Stepwise mutations in an antibody Fv against a FixJ family response regulator

Our target is a FixJ family two-component response regulator from Sphingomonas, possibly just one domain of it: MGPRKQNLPHLLLIEDDASVRRGLQLLLQGKGYQVHSFASAAMALVDPASVETSHVVVGYSMPDCDGVQALRTLLARGWHGVAVLITAFFSDALQAEAIAAGFAAVLPKPFRDDSLLEELASAVPIDAESEAQVAEIS

Our starting binder is an antibody Fv: VH: QITLKESGPTLVKPTQTLTLTCTFSGFEKDDGLELLSWIRQPPGKALEWLASIDDDNDEDYNPSLKSRLTVTKDTSKNQVVLTMTNMDPVDTATYYCARLKSLGLEYWGQGTLVTVSS VL: DIQMTQSPSSLSTSVGDRVTITCRASQDSSLFYAWYQQKPGKAPKLLIYDTTKLQSGVASRFSGSGSGTDFTFTISSLQPEDVATYFCQQYGSSGSTFGQGTKLEIK

Backbone model:
Amino acid sequence: MGPRKQNLPHLLLIEDDASVRRGLQLLLQGKGYQVHSFASAAMALVDPASVETSHVVVGYSMPDCDGVQALRTLLARGWHGVAVLITAFFSDALQAEAIAAGFAAVLPKPFRDDSLLEELASAVPIDAESEAQVAEIS
Amino acid sequence: QITLKESGPTLVKPTQTLTLTCTFSGFEKDDGLELLSWIRQPPGKALEWLASIDDDNDEDYNPSLKSRLTVTKDTSKNQVVLTMTNMDPVDTATYYCARLKSLGLEYWGQGTLVTVSS
Amino acid sequence: DIQMTQSPSSLSTSVGDRVTITCRASQDSSLFYAWYQQKPGKAPKLLIYDTTKLQSGVASRFSGSGSGTDFTFTISSLQPEDVATYFCQQYGSSGSTFGQGTKLEIK
Repeated sequence: MGPRKQNLPHLLLIEDDASVRRGLQLLLQGKGYQVHSFASAAMALVDPASVETSHVVVGYSMPDCDGVQALRTLLARGWHGVAVLITAFFSDALQAEAIAAGFAAVLPKPFRDDSLLEELASAVPIDAESEAQVAEIS
Repeated sequence: QITLKESGPTLVKPTQTLTLTCTFSGFEKDDGLELLSWIRQPPGKALEWLASIDDDNDEDYNPSLKSRLTVTKDTSKNQVVLTMTNMDPVDTATYYCARLKSLGLEYWGQGTLVTVSS
Repeated sequence: DIQMTQSPSSLSTSVGDRVTITCRASQDSSLFYAWYQQKPGKAPKLLIYDTTKLQSGVASRFSGSGSGTDFTFTISSLQPEDVATYFCQQYGSSGSTFGQGTKLEIK
């Protein structure tokens, strides 16, 4: 074990497309997130570590439930933090629904790495305990 | 210490199937995703990514070559295997395996030259 | 598919000179960029990862910069051991593409 490590932010990643999921996991772990990666909402939601994360990135279209419903379930279990929805099917109606559900942003696929990273870092709640520190880790 | 070594035939005839093996050792149990990649380089030319396979056995292929490529992983032998069908003289190249863990290919094998000729 | 256009294709300059190599991606959709050094008969060696970060054990005269589709690799003061071919790489959700390389020589 090297020098004393900082406590890295934990991020829940839910994405059924293996190429998208792999690319995002590599990006996010390279930026200092401890990524908990799942191919389905059902698998993510049964893992008790999921409610202990400070960030969520979730795909909208998934075989078991949509990404908006996944966040609603997490929130009902006491999760709080920064949530970003990614989707191949962007619409104003989806964005309004996602924002109302508590997402900080909706990003259409394909999206820029900087756009995702900026949303994860800049969407700080008024009680900004963890999000501002995450943005400064990189 | 992580090491990677490519092995397989150095001469292949046109139309034959090439099978290359990457044997890896020295990797430590980590929290992050690792990706093993096959890259080739024709003599004097650019590097060309062929295929990758990760710790979850998710595969990815160069779209222009996908119909000819298969990558598999044998964890009991610490090996990743590339199969490339219907070899042609234009496929003559040095074939490398490499490991991505950060946002770059940190570890490379020495490469193996595969010549495709009759 | 993302194309990587690397320039120049070759460069001959003097010890101590500043060297600049550029890569341009055809689209702004990559997850990361990297730079590699390759000497004759050897595998590539990673110098710069995640676009700007210096790999462990690599001399500080090497650097990377850029954003969007335009990326630059710099050797601040060329040394004799830097004679090599240099490659840029992008990696994205549809895989990876390398630039065609820059052969660097000392005149």

The site is a largely helical surface running from target Ala18 to Lys31, bordered by a strand and loops. Residues are numbered sequentially along each chain, not by an antibody scheme. Every structure and outcome here is a computed prediction, and none is a laboratory measurement.

Each step mutates the baseline, the best design so far. We begin with a design that cannot be placed reliably on the target.

The first step is heavy-chain Glu59Lys in CDR-H2, where the glutamate's contacts are therefore unknown. Predicted affinity is about level, and the baseline stays. The lysine only grazes target Arg22, perhaps too lightly for the reversed charge to matter.

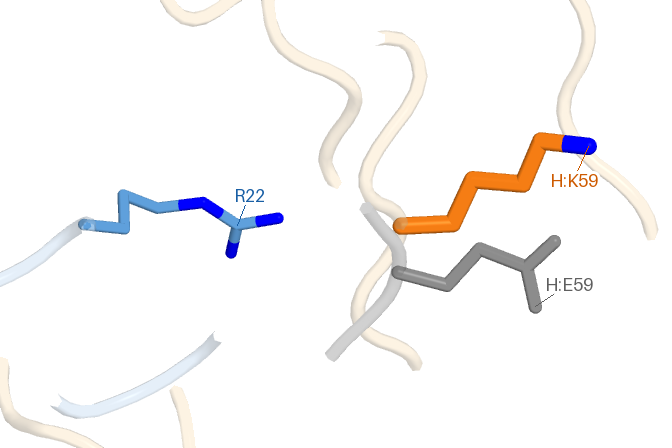
Heavy-chain Glu59Lys beside target Arg22, with the old side chain in gray, the new one in orange and target residues in blue. Each close-up shows one of several predicted models, with close polar atoms joined by dashes; a bond that most other predictions lack is treated as absent in the text.

Next is light-chain Leu31Ser, at a CDR-L1 leucine whose partners we cannot assign. The variant is inferior by the score and is set aside. Its placement is also uncertain, so we can only suspect that small, polar serine gives up useful hydrophobic surface.

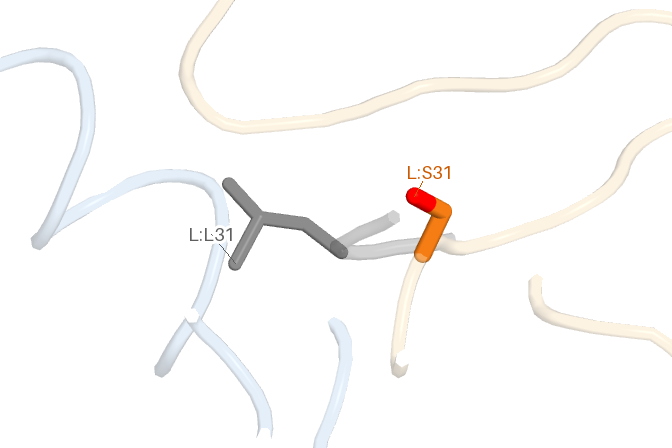
Light-chain Leu31Ser, with the old binder overlaid on the new pose and no target residue near enough to draw.

In CDR-H3, heavy-chain Leu103Trp replaces another leucine with undefined contacts. Predicted affinity decreases, so leucine stays. No dependable binding geometry emerges, though the broad indole ring may simply be too bulky here.

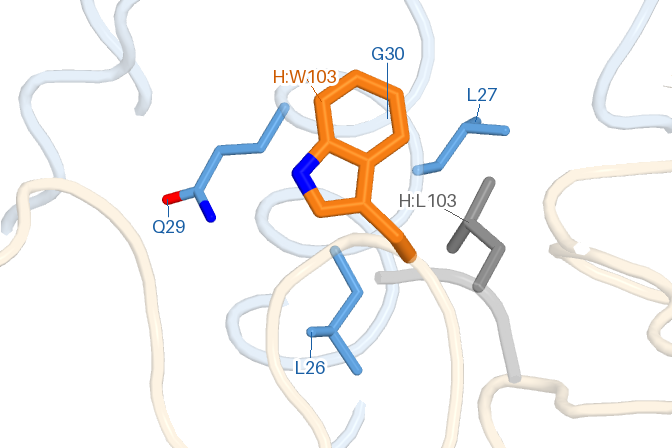
Heavy-chain Leu103Trp with target Leu26, Leu27, Gln29 and Gly30.

We return to the unplaced CDR-L1 leucine with light-chain Leu31Lys. This is a predicted loss, and we drop it. The contacts remain unclear, but a short polar residue and a long charged one both fall behind leucine, which suggests a preference for a hydrophobic side chain.

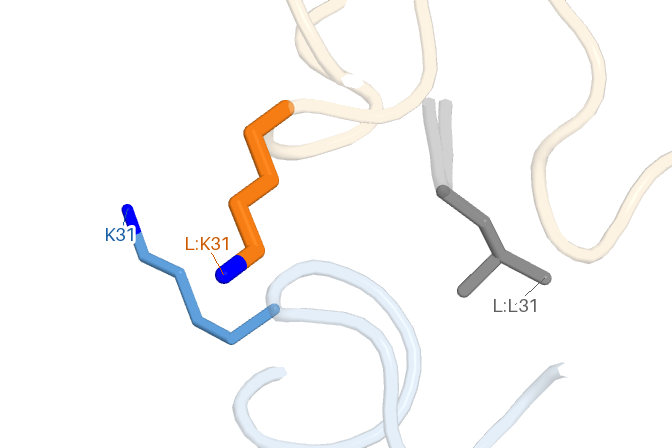
Light-chain Leu31Lys and target Lys31, with the old binder superimposed on the new pose.

In the same loop, light-chain Asp28Trp replaces an acid with no established partner. The score hardly moves, and the baseline stands. With the orientation still unsettled, nothing shows that either the charge or the ring is useful here.

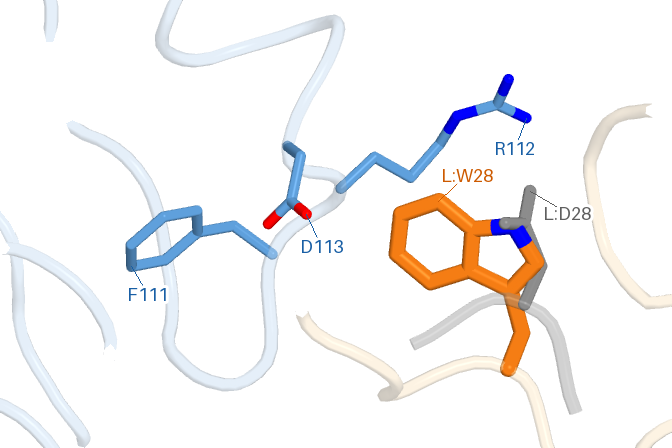
Light-chain Asp28Trp with target Phe111, Arg112 and Asp113.

Light-chain Ser30Tyr changes a nearby serine, whose contacts are equally uncertain. Predicted affinity is essentially unchanged, so we keep serine. As in the previous step, an added aromatic ring fails to settle the antibody on the target.

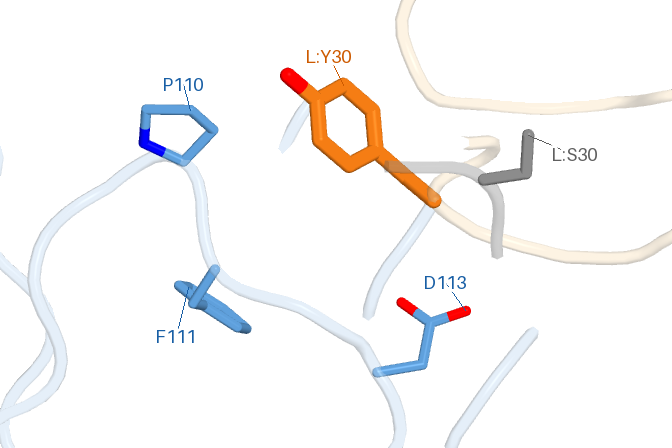
Light-chain Ser30Tyr with target Pro110, Phe111 and Asp113.

Back in CDR-H2, heavy-chain Asp54Gln exchanges an aspartate of unknown role for a longer, neutral amide. The modelled interaction gets weaker, and the mutation is dropped. Without trustworthy contacts, this step cannot separate lost charge from added length.

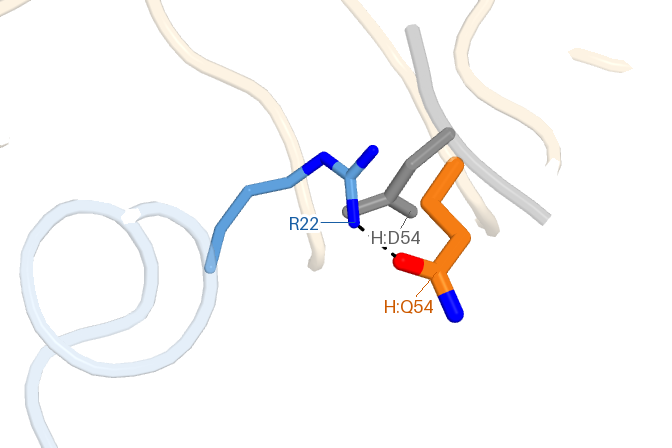
Heavy-chain Asp54Gln beside target Arg22.

Heavy-chain Asp54Glu lengthens that same aspartate while keeping its charge. It too is inferior by the score, and aspartate remains. The placement is still doubtful, but both replacements are longer than the original, so a short side chain probably matters and charge alone seems insufficient.

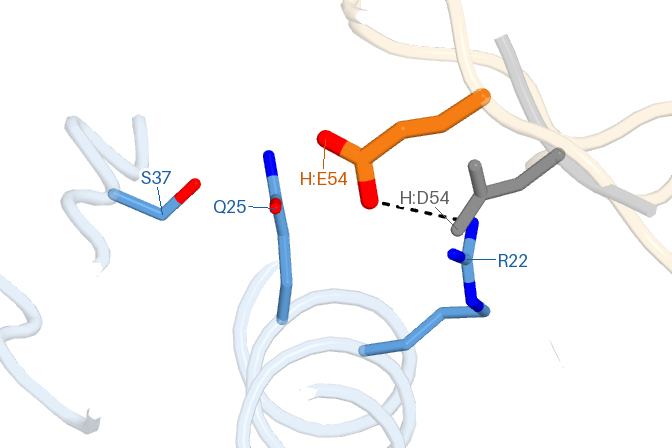
Heavy-chain Asp54Glu with target Arg22, Gln25 and Ser37.

Now consider heavy-chain Ser102Tyr, at a CDR-H3 serine with no assignable contacts. The modelled interface improves, and this becomes the baseline. The tyrosine just brushes target Gln29. Its ring may give the loop more surface to rest against the target, although so light a contact explains the result only partly.

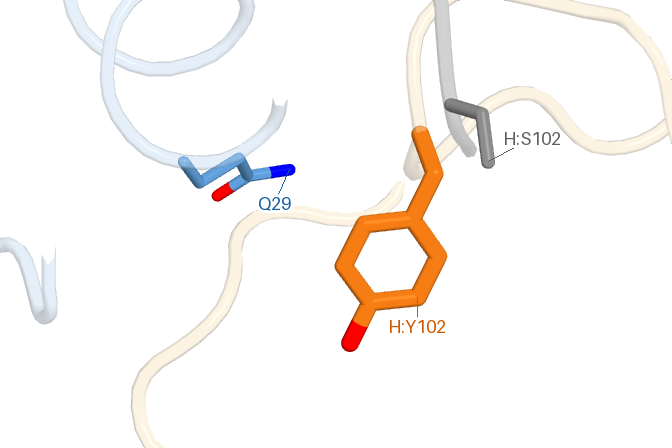
Heavy-chain Ser102Tyr beside target Gln29.

Next door, heavy-chain Lys101Thr alters a residue that has a backbone hydrogen bond with target Gln29. Predicted affinity decreases sharply, and lysine is retained. The antibody no longer has a reliable position. Threonine branches close to the backbone and may distort the loop, though the loss of lysine's length or charge could also contribute.

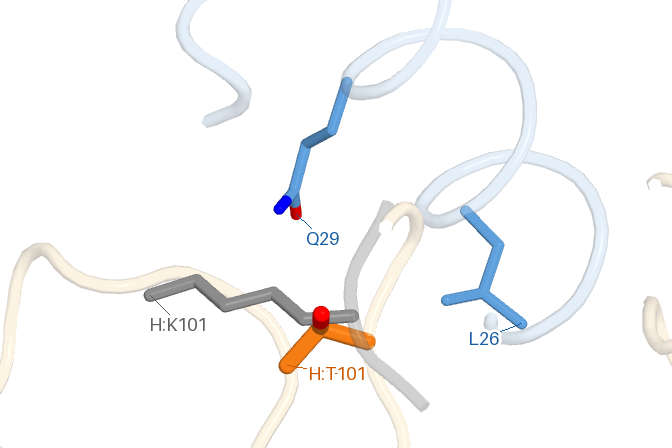
Heavy-chain Lys101Thr with target Leu26 and Gln29.

In CDR-H1, heavy-chain Asp31Met replaces an aspartate that skims target Gln25 and Val35. The modelled interaction is about as strong as before, so the baseline holds. Methionine lies against target His36, but that contact apparently offers no net advantage over the aspartate.

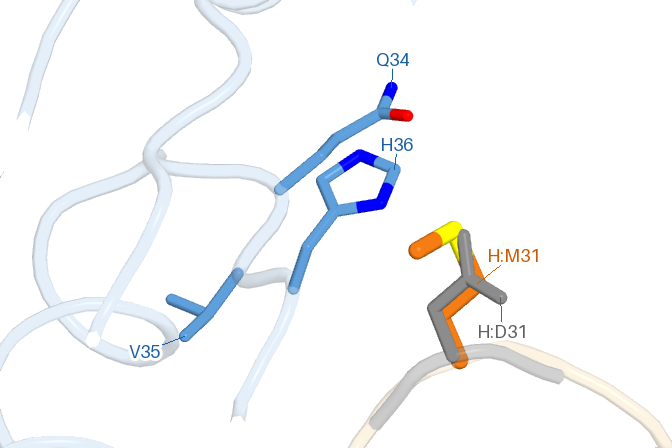
Heavy-chain Asp31Met with target Gln34, Val35 and His36.

Heavy-chain Asp58Leu takes us to CDR-H2 again. The aspartate rests on target Ala18, forms a salt bridge with Arg21 and has a backbone hydrogen bond with Arg22. The result is a large predicted gain, and we carry the mutation forward.

Leucine gives up the salt bridge, keeps the Ala18 contact and the hydrogen bond, and adds packing against target Arg22. Elsewhere, heavy-chain Asp31 gains a hydrogen bond to target His36, and heavy-chain Tyr102 settles against target Gln29. Arginine has a hydrocarbon stem beneath its charged tip, and covering such surface is plausibly worth more here than an ion pair that must compete with water.

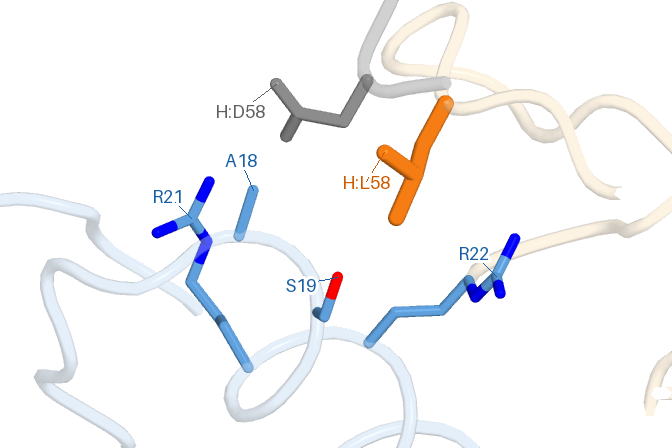
Heavy-chain Asp58Leu with target Ala18, Ser19, Arg21 and Arg22.

Heavy-chain Glu34Asn changes a CDR-H1 glutamate that makes no lasting contact with the target. The variant is superior by the score and becomes the baseline. Asparagine has no consistent target partner either, and the hydrogen bond from heavy-chain Asp31 to target His36 disappears. The contacts do not explain this gain. Removing a charge from an acidic loop might help it adopt a suitable shape.

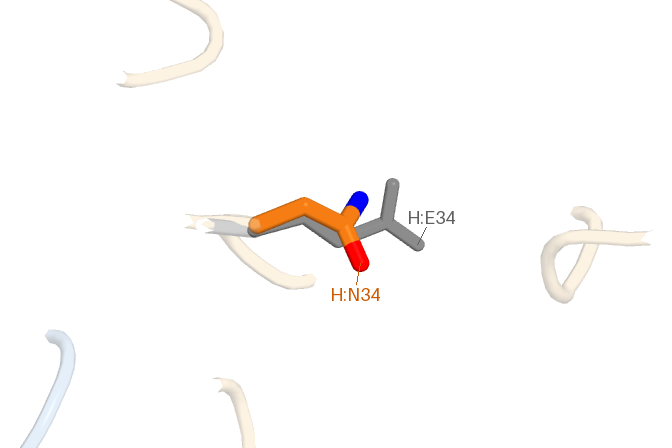
Heavy-chain Glu34Asn, with no target residue close enough to show.

With heavy-chain Tyr102Gly, we replace a ring that now lies against target Met1, Gly2, Pro3 and Gln29. The modelled interface deteriorates severely, so tyrosine stays. Glycine makes only glancing contact with target Gly30, and light-chain Tyr91 loses its packing against target Leu26. Since tyrosine outranks both serine and glycine, its large surface probably anchors this loop, and glycine's flexibility may add to the cost.

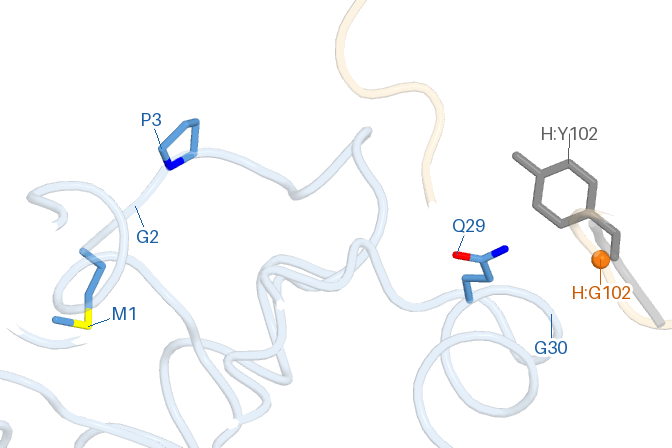
Heavy-chain Tyr102Gly with target Met1, Gly2, Pro3, Gln29 and Gly30.

In CDR-L3, light-chain Tyr91Trp changes the ring that sits against target Leu26. The modelled interaction gets weaker, and the baseline is kept. Tryptophan finds no persistent contact with the target, suggesting that its larger ring cannot take up the tyrosine's position.

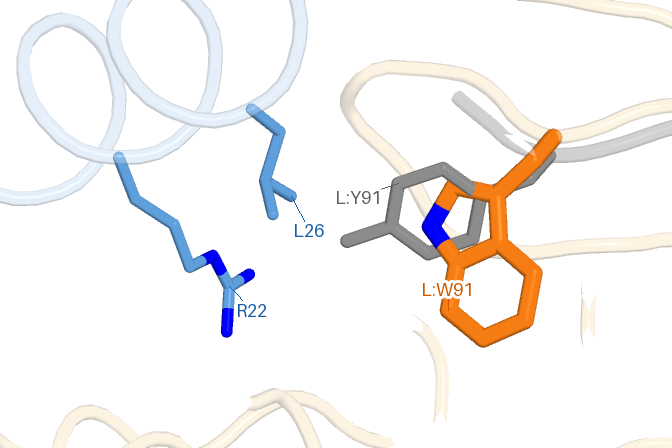
Light-chain Tyr91Trp with target Arg22 and Leu26.

The best design overall carries heavy-chain Ser102Tyr, Asp58Leu and Glu34Asn. It is far superior to the start by the score, and its interface is predicted with confidence.

Here is its sequence: VH: QITLKESGPTLVKPTQTLTLTCTFSGFEKDDGLNLLSWIRQPPGKALEWLASIDDDNLEDYNPSLKSRLTVTKDTSKNQVVLTMTNMDPVDTATYYCARLKYLGLEYWGQGTLVTVSS VL: DIQMTQSPSSLSTSVGDRVTITCRASQDSSLFYAWYQQKPGKAPKLLIYDTTKLQSGVASRFSGSGSGTDFTFTISSLQPEDVATYFCQQYGSSGSTFGQGTKLEIK

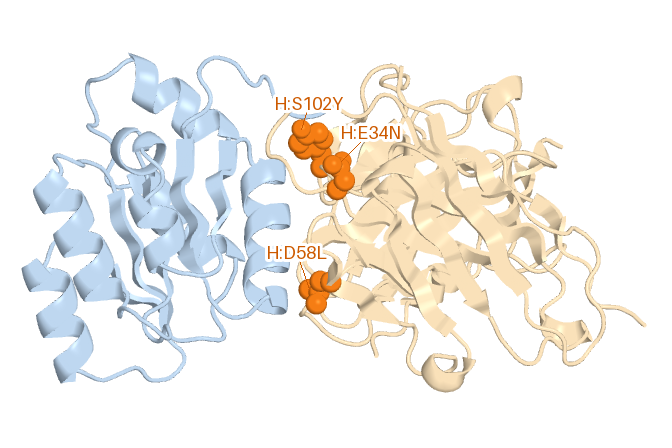
The whole final complex, with the target in pale blue, the binder in pale orange and side chains that differ from the start as orange spheres.

So what does this target want from a binder? Around target Arg22, the predictions favor a combination of short acids and leucines. Heavy-chain Asp54 and Asp60 form salt bridges with it, while heavy-chain Leu33, Leu35 and Leu58 pack against it. That close arrangement may explain why longer residues fare poorly at heavy-chain position 54.

Further along the helix, they favor hydrophobic side chains of fitting size. Target Leu26 meets heavy-chain Leu33 and Leu100 and light-chain Tyr91. Target Leu27 meets light-chain Leu31, and target Gly30 meets heavy-chain Leu103. Beyond this patch, target Lys31 pairs with light-chain Asp50, although light-chain Lys53 leaves a like charge nearby whose effect is untested.

The predictions also favor an aromatic ring at heavy-chain position 102, spanning the target's N-terminal residues and Gln29. Backbone hydrogen bonds link heavy-chain Leu33 and Lys101 to that glutamine, and heavy-chain Asp31 to target Gln25. At heavy-chain position 34, neutral asparagine is preferred to glutamate, apparently for indirect reasons.

The changes to avoid, by these predictions, are lengthening heavy-chain Asp54, making light-chain Leu31 polar or charged, and putting tryptophan at heavy-chain 103 or light-chain 91. The steepest predicted losses come from threonine at heavy-chain 101 and glycine at heavy-chain 102, so that stretch of CDR-H3 deserves particular care.